Q: The target is a C40 family peptidase from Alcaligenaceae.

Target sequence: MVTRQQLVDEARTWLDVPWRHLGRNRAGIDCVGLGVEVLKSLDLPWHDVPSYSSTPHAGLIAHIKQVCDPIKITDIQPGDVLVFRTAHYPFHVGMVSEKYGKLHVIHATAARRKVVEEPFAHELVGNVTHAFRIRGIE

Starting minibinder sequence: MEFERAAEKTKEELAKKYPDYTVKPYVLYEDGKNGALLFVLKSKKSDERRLFAFSLREGKEPKLKEMKLEQ

Co-folded model of the target and the binder:
Amino acid sequence: MVTRQQLVDEARTWLDVPWRHLGRNRAGIDCVGLGVEVLKSLDLPWHDVPSYSSTPHAGLIAHIKQVCDPIKITDIQPGDVLVFRTAHYPFHVGMVSEKYGKLHVIHATAARRKVVEEPFAHELVGNVTHAFRIRGIE
Amino acid sequence: MEFERAAEKTKEELAKKYPDYTVKPYVLYEDGKNGALLFVLKSKKSDERRLFAFSLREGKEPKLKEMKLEQ
């Protein structure tokens, strides 16, 4: 059974990989791609959104729900998935992690042009729209 | 200290503005001068809950935003 630490550890192997729209490999990856590739790497069920335009699509949440269950934001733990509203993309995703007892988010972000792990603070918190737990983990 | 003071003041203000709710903080991140937490407001009359994101960045005014989460 895949653990929360295994999810976070796998996501961390992507740190500093360049951000690329629709990217799905170590040469470039985007926020959705990171989630998909982590699930694939750990042999968890995965569902990709292969052709999303720059126009927001309400279907992202439905795709996430195929592999995740909704949770309350007050119940988030490392390995859980957050969905954010952004100025340029109405839906952005990241994985919750923890460093020194403080929550962080691992995500591929165009603003930083790569995969980063940064504090779950500032505007990130107020922009959360959904919290999810990946099914089949411990 | 700056984060804690600002958070406590905001909690008191929310309690006054929403007297029919209890206000409980959940700290997400803090390092003394920066931080973020959730205020969970639970109705005293029903199962209704409201959620506010509170954040402080060093050198900036505290921010408070009611969140609209989809479950």
């Amino acid at each position: 059974m895949v653990t929360r630490q295994q999810l976070v550890d796998e996501a961390r192997t992507w740190l500093d990989v360049p951000w690329r729209h629709l990217g799905r490999n170590r040469a470039g990856i985007d926020c959705v791609g990171l989630g998909v590739e982590v699930l694939k790497s750990l042999d968890l069920p995965w569902h990709d959104v292969p052709s999303y335009s720059s126009t927001p699509h309400a279907g992202l949440i439905a795709h996430i729900k195929q592999v995740c269950d909704p949770i309350k934001i007050t119940d988030i733990q490392p390995g859980d998935v957050l969905v954010f509203r952004t100025a340029h993309y109405p839906f952005h995703v990241g994985m919750v992690s923890e460093k020194y007892g403080k929550l962080h988010v691992i995500h591929a972000t165009a603003a930083r042009r790569k995969v980063v792990e940064e504090p779950f603070a500032h505007e990130l918190v107020g922009n959360v729209t959904h919290a999810f737990r990946i099914r089949g983990i411990e | 200290m700056e984060f804690e003071r600002a958070a406590e003041k905001t909690k008191e203000e929310l309690a006054k503005k929403y007297p029919d709710y209890t206000v409980k903080p959940y700290v997400l991140y803090e390092d003394g001068k920066n931080g973020a937490l959730l205020f969970v407001l639970k109705s005293k009359k029903s199962d209704e809950r409201r959620l506010f994101a509170f954040s402080l960045r060093e050198g900036k005014e505290p921010k408070l935003k009611e969140m609209k989460l989809e479950q």

A: Every structure and every effect on binding discussed here is predicted by computation, not measured.

Q: What does E30R+A36P+L56K+Q71N do to the binder?

A: It underperforms badly in silico, with no reliable placement on the target. Binder A36, in strand 2, sits against target A121 and V125, and E30's backbone hydrogen-bonds to target K102. Proline could distort the strand, but no edit is isolated.

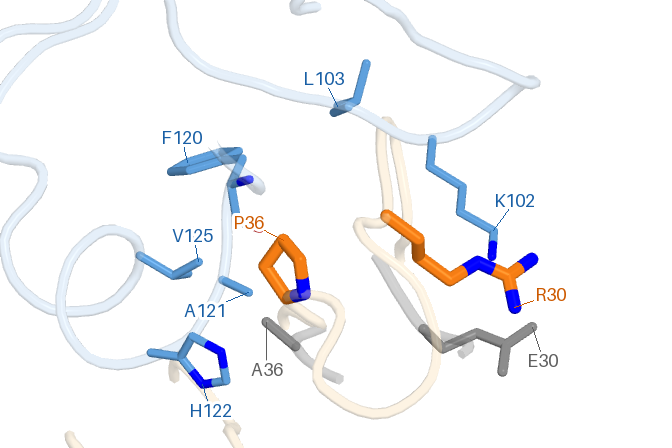
A36P and E30R laid onto the earlier pose near target K102, A121 and V125, with old side chains gray, new ones orange and target residues blue. Here and below, any dashes link polar atoms that lie close in one sampled model; the text goes by what most predictions agree on, which may be fewer bonds.

Q: And D31Y+A36H+A53E+Q71W?

A: This mutant also falls far short in silico, and its position is uncertain. Binder A36 and A53 both meet target V125, a nonpolar spot that may not suit larger, polar replacements. D31 and Q71 contribute little contact beforehand.

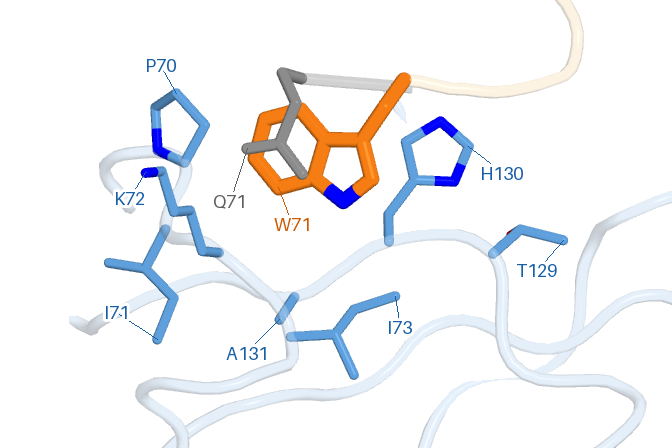
Q71W near target P70, K72 and H130.

Q: What about L56Y?

A: It matches the running best in silico. Either side chain in strand 3 only grazes target H122. Binder R57 gains a hydrogen bond to H122 while L28 loses its backbone bond to target L103, perhaps an even trade. The edit is not kept.

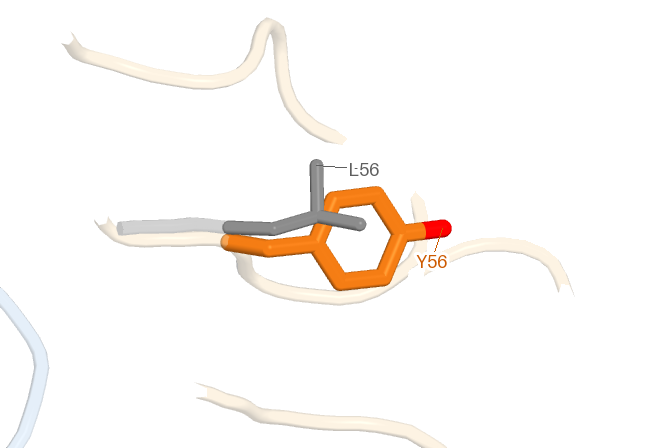
L56Y, with no target residue close enough to draw.

Q: How does A36L fare?

A: It underperforms heavily in silico. Replacing the methyl group that rests on target A121 and V125 is enough to leave the complex poorly defined. Leucine is nonpolar too, so the likely problem is lack of room.

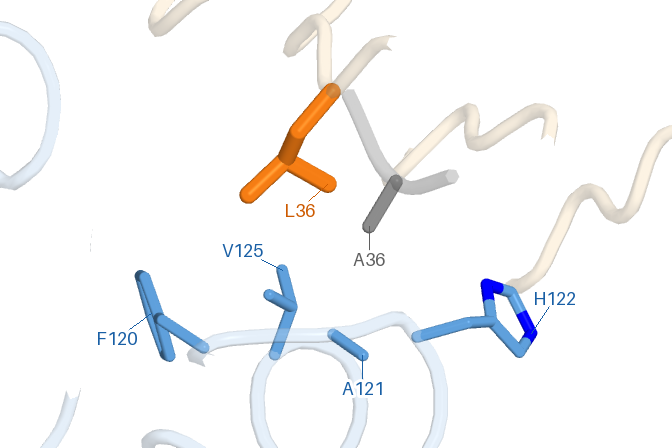
A36L beside target F120, A121, H122 and V125.

Q: And K65R?

A: The mutant is level in silico and is not retained. In binder strand 4, arginine keeps the hydrogen bond to target G126's backbone and trades packing on G126 for a bond to target N127. It still places a positive charge near target R85.

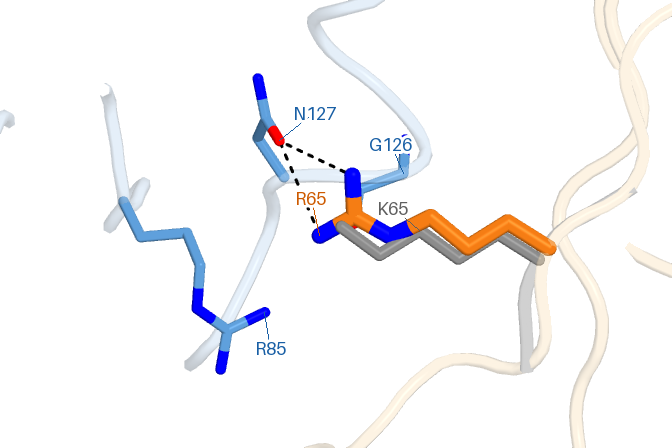
K65R near target R85, G126 and N127.

Q: What happens with L28A+E30A+R49K+K65N?

A: It underperforms by a wide margin in silico, without a dependable binding arrangement. Binder L28, in strand 1, covers target F120 and V125, which alanine could hardly do, and asparagine may be too short to reach target G126 as binder K65 does. Their separate effects are unknown.

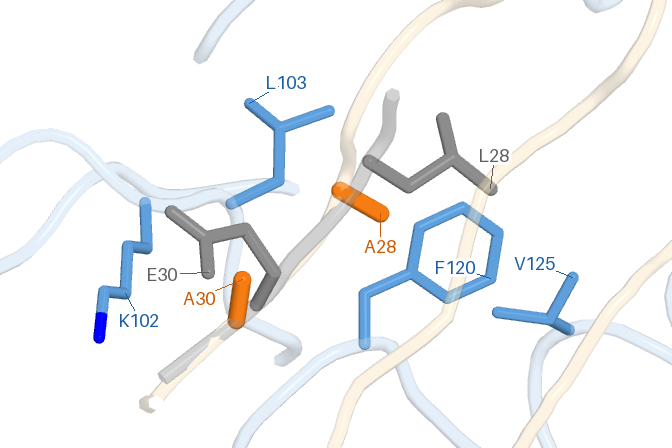
L28A and E30A near target K102, L103, F120 and V125.

Q: What about Y26R?

A: It outperforms in silico and becomes the running best. The tyrosine in strand 1 lies against target T74, whereas arginine only brushes it. A flexible, polar side chain may suit this spot, though these contacts do not explain the gain.

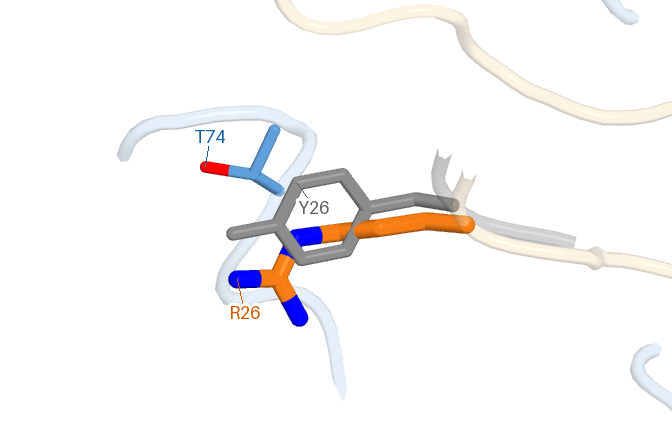
Y26R beside target T74.

Q: And Y29F?

A: It performs about equally in silico, so tyrosine stays. Both rings, on binder strand 1, nestle against target K102, H104, P119 and A121, suggesting that the hydroxyl adds little.

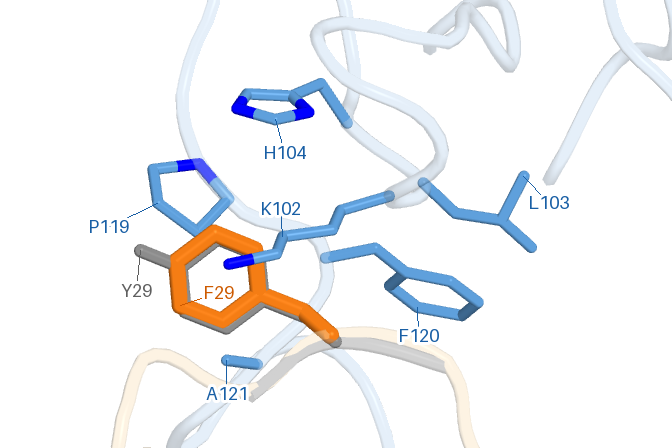
Y29F among target K102, H104, P119 and A121.

Q: How does N34D do?

A: It underperforms in silico. Asparagine and aspartate both lean on target H122 from strand 2. The edit adds a negative charge with little change in shape, but the contacts reveal no cause for the loss.

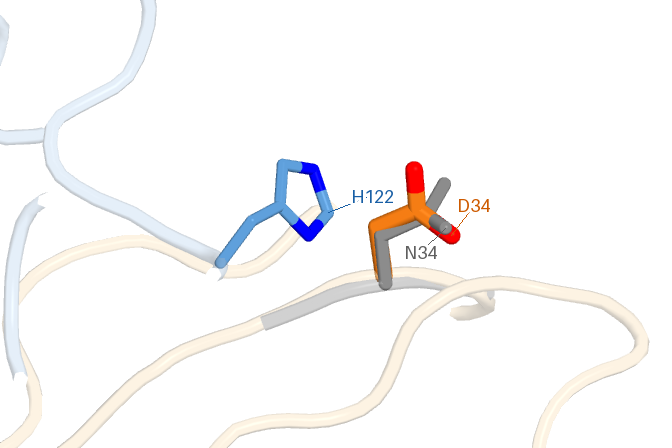
N34D beside target H122.

Q: What of Y29V+L38N+M67L+E70D?

A: In silico it underperforms severely, and no convincing complex emerges. The mutant removes the binder's ring at 29, makes L38's nonpolar contact with target I73 polar, and shortens E70, which lies on target H130. Any of these could hurt, as could changing the lightly engaged M67.

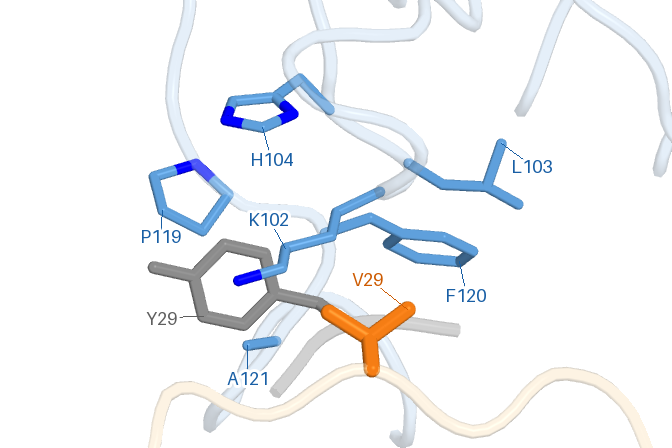
Y29V laid onto the earlier pose near target K102, H104, P119 and A121.

Q: And L28N?

A: This mutant underperforms sharply in silico. Asparagine keeps the backbone hydrogen bond to target L103 and packs against L103 and F120, but loses target V125, which binder L38 now touches. The backbone pairing is apparently insufficient without a nonpolar side chain over this patch.

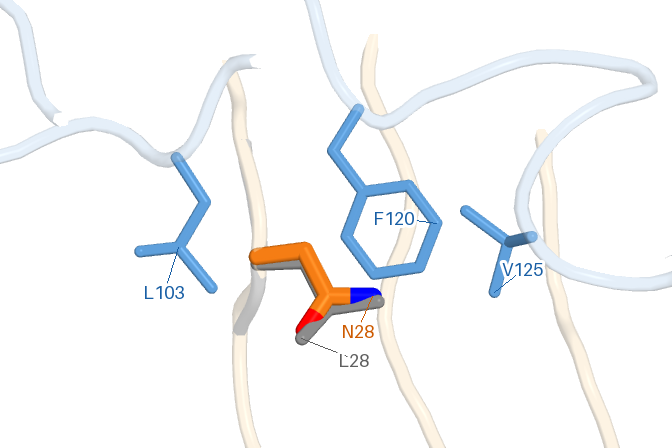
L28N near target L103, F120 and V125.

Q: What does L28R+D31E+A36I give?

A: A large underperformance in silico, with the binder's placement unresolved. It puts a charge where L28 covers target F120 and V125, and adds bulk at binder position 36. Both changes resemble single edits that fare badly, while D31 only skims target K102.

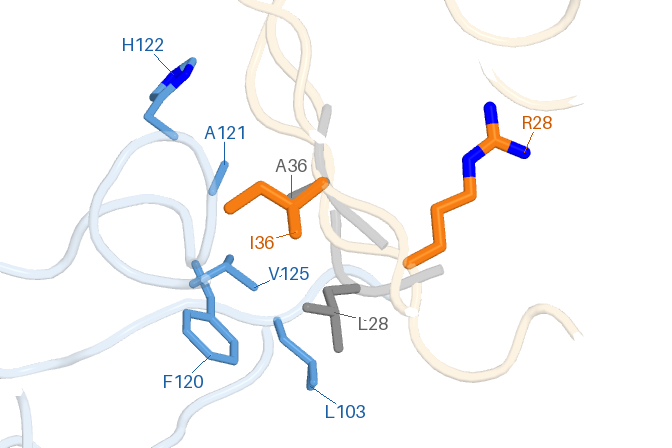
A36I and L28R laid onto the earlier pose near target F120, A121 and V125.

Q: And K11E+R26A+L56F+K63E?

A: It trails far behind in silico and has no trustworthy docked structure. Binder R26 and L56 make only glancing contacts, with target T74 and H122 respectively, and K11 and K63 make no lasting ones. Losing the favorable arginine may matter, but the contacts do not explain so large a drop.

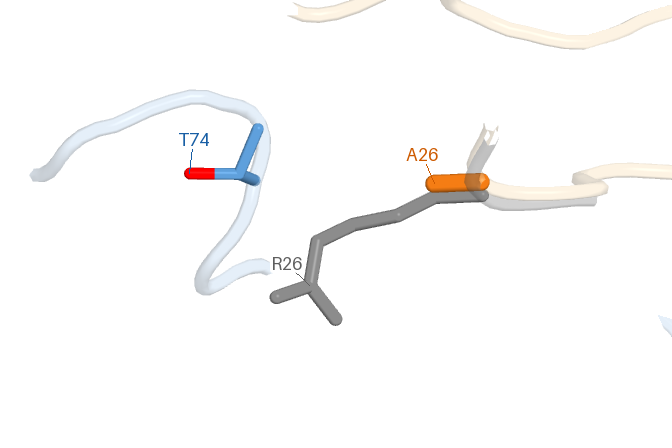
R26A beside target T74.

Q: How about L56K?

A: It outperforms in silico and is carried forward. Lysine, like leucine, has only marginal contact with target H122, so the reason is unclear. Its presence in the first mutant shows how a combination can conceal a useful edit.

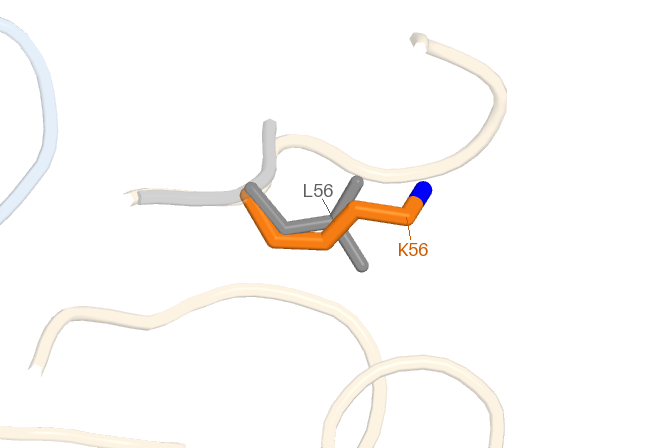
L56K, with no target residue close enough to draw.

Q: What about R5E+A36G+L37M?

A: The mutant outperforms in silico, and all three edits join the running best. Glycine replaces alanine's packing with light contact to target F120, A121 and V125. Binder M37 now grazes V125, N34 packs against target H122, and helical position 5 stays out of contact. Glycine may ease a tight fit, but it is not tested alone.

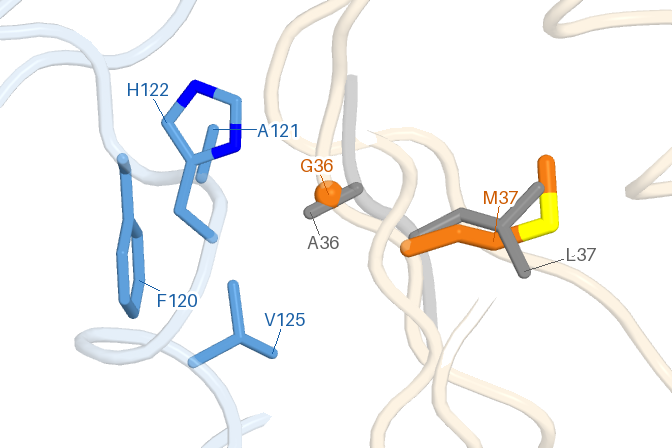
A36G and L37M near target F120, A121, H122 and V125.

Q: And R26T+Y29F+A53M+K65V?

A: It underperforms greatly in silico, leaving the binding geometry in doubt. In the running best, binder R26 now hydrogen-bonds to the backbone of target I73, T74 and I76, and binder K65 to that of target G126. Threonine probably lacks the reach, valine has no side-chain donor, and M53 may crowd target V125. Y29F alone is neutral in an earlier design.

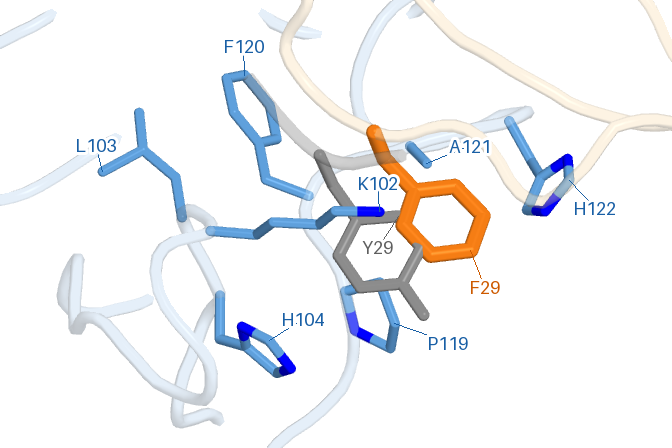
Y29F near target K102, H104, P119 and A121.

Q: What happens with N34D+R49E+L51I+K60E?

A: It outperforms in silico and takes over as the running best. In strand 3, R49E removes a positive charge near target K72, and I51 packs on target I73, which leucine only brushes. Binder D34 still meets target H122, and E60 has no stable contact. Binder G35 and S55 gain hydrogen bonds to H122's backbone, and the backbone of binder Q71 gains one to target K65. Less repulsion and closer packing are plausible causes, but no edit can be credited, and N34D alone hurts an earlier design.

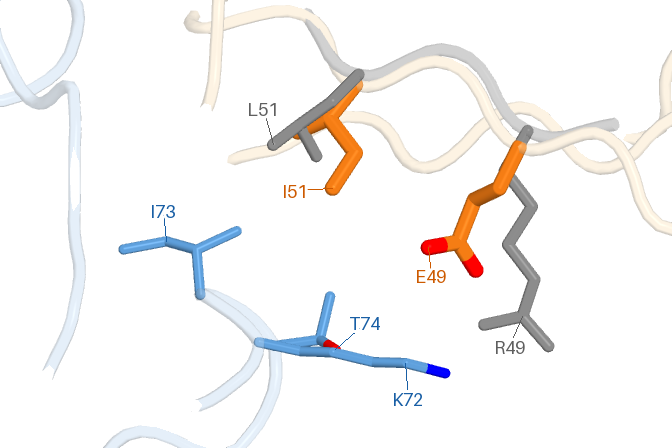
L51I and R49E near target K72, I73 and T74.

Q: Which design is best overall?

A: That last mutant, which far outperforms the start in silico and has a confidently predicted interface. It carries R5E+Y26R+N34D+A36G+L37M+R49E+L51I+L56K+K60E.

Final sequence: MEFEEAAEKTKEELAKKYPDYTVKPRVLYEDGKDGGMLFVLKSKKSDEERIFAFSKREGEEPKLKEMKLEQ

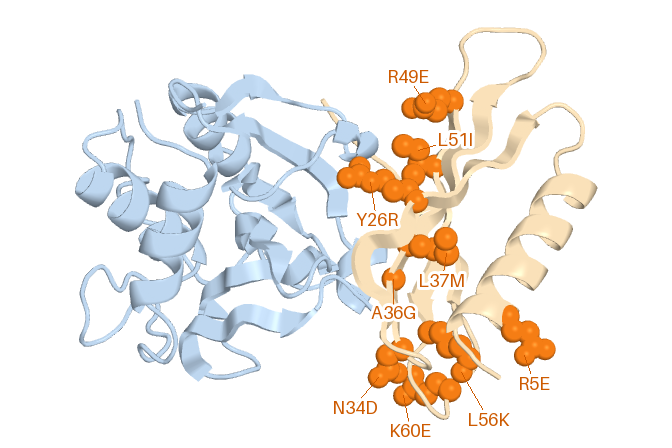
The final complex, with the target pale blue, the binder pale orange and side chains that differ from the start as orange spheres.

Q: What does this target want from a binder?

A: The predictions favor backbone pairing supported by well-fitted nonpolar side chains. The backbones of binder L28, E30, G35 and E70 bond to target K102 or L103 for the strand 1 pair, H122 for G35, and T129 for E70. Position 28 favors leucine over target F120 and V125, and position 29 accepts tyrosine or phenylalanine against target H104 and P119. Position 36 favors alanine or glycine, and the best design keeps a small residue at 53 too. Nonpolar binder L38, I51, M67 and L69 cover the patch around target I73 and V128.

Among polar positions, the predictions favor arginine at 26, lysine at 56, and lysine or arginine at 65. Binder R57 forms a salt bridge with target E123, though it is never varied. The clearest things to avoid are bulk at 36 and a polar residue at 28. On evidence from combined edits only, the predictions also favor avoiding short side chains at 26 and 65, and a positive charge at 49 facing target K72.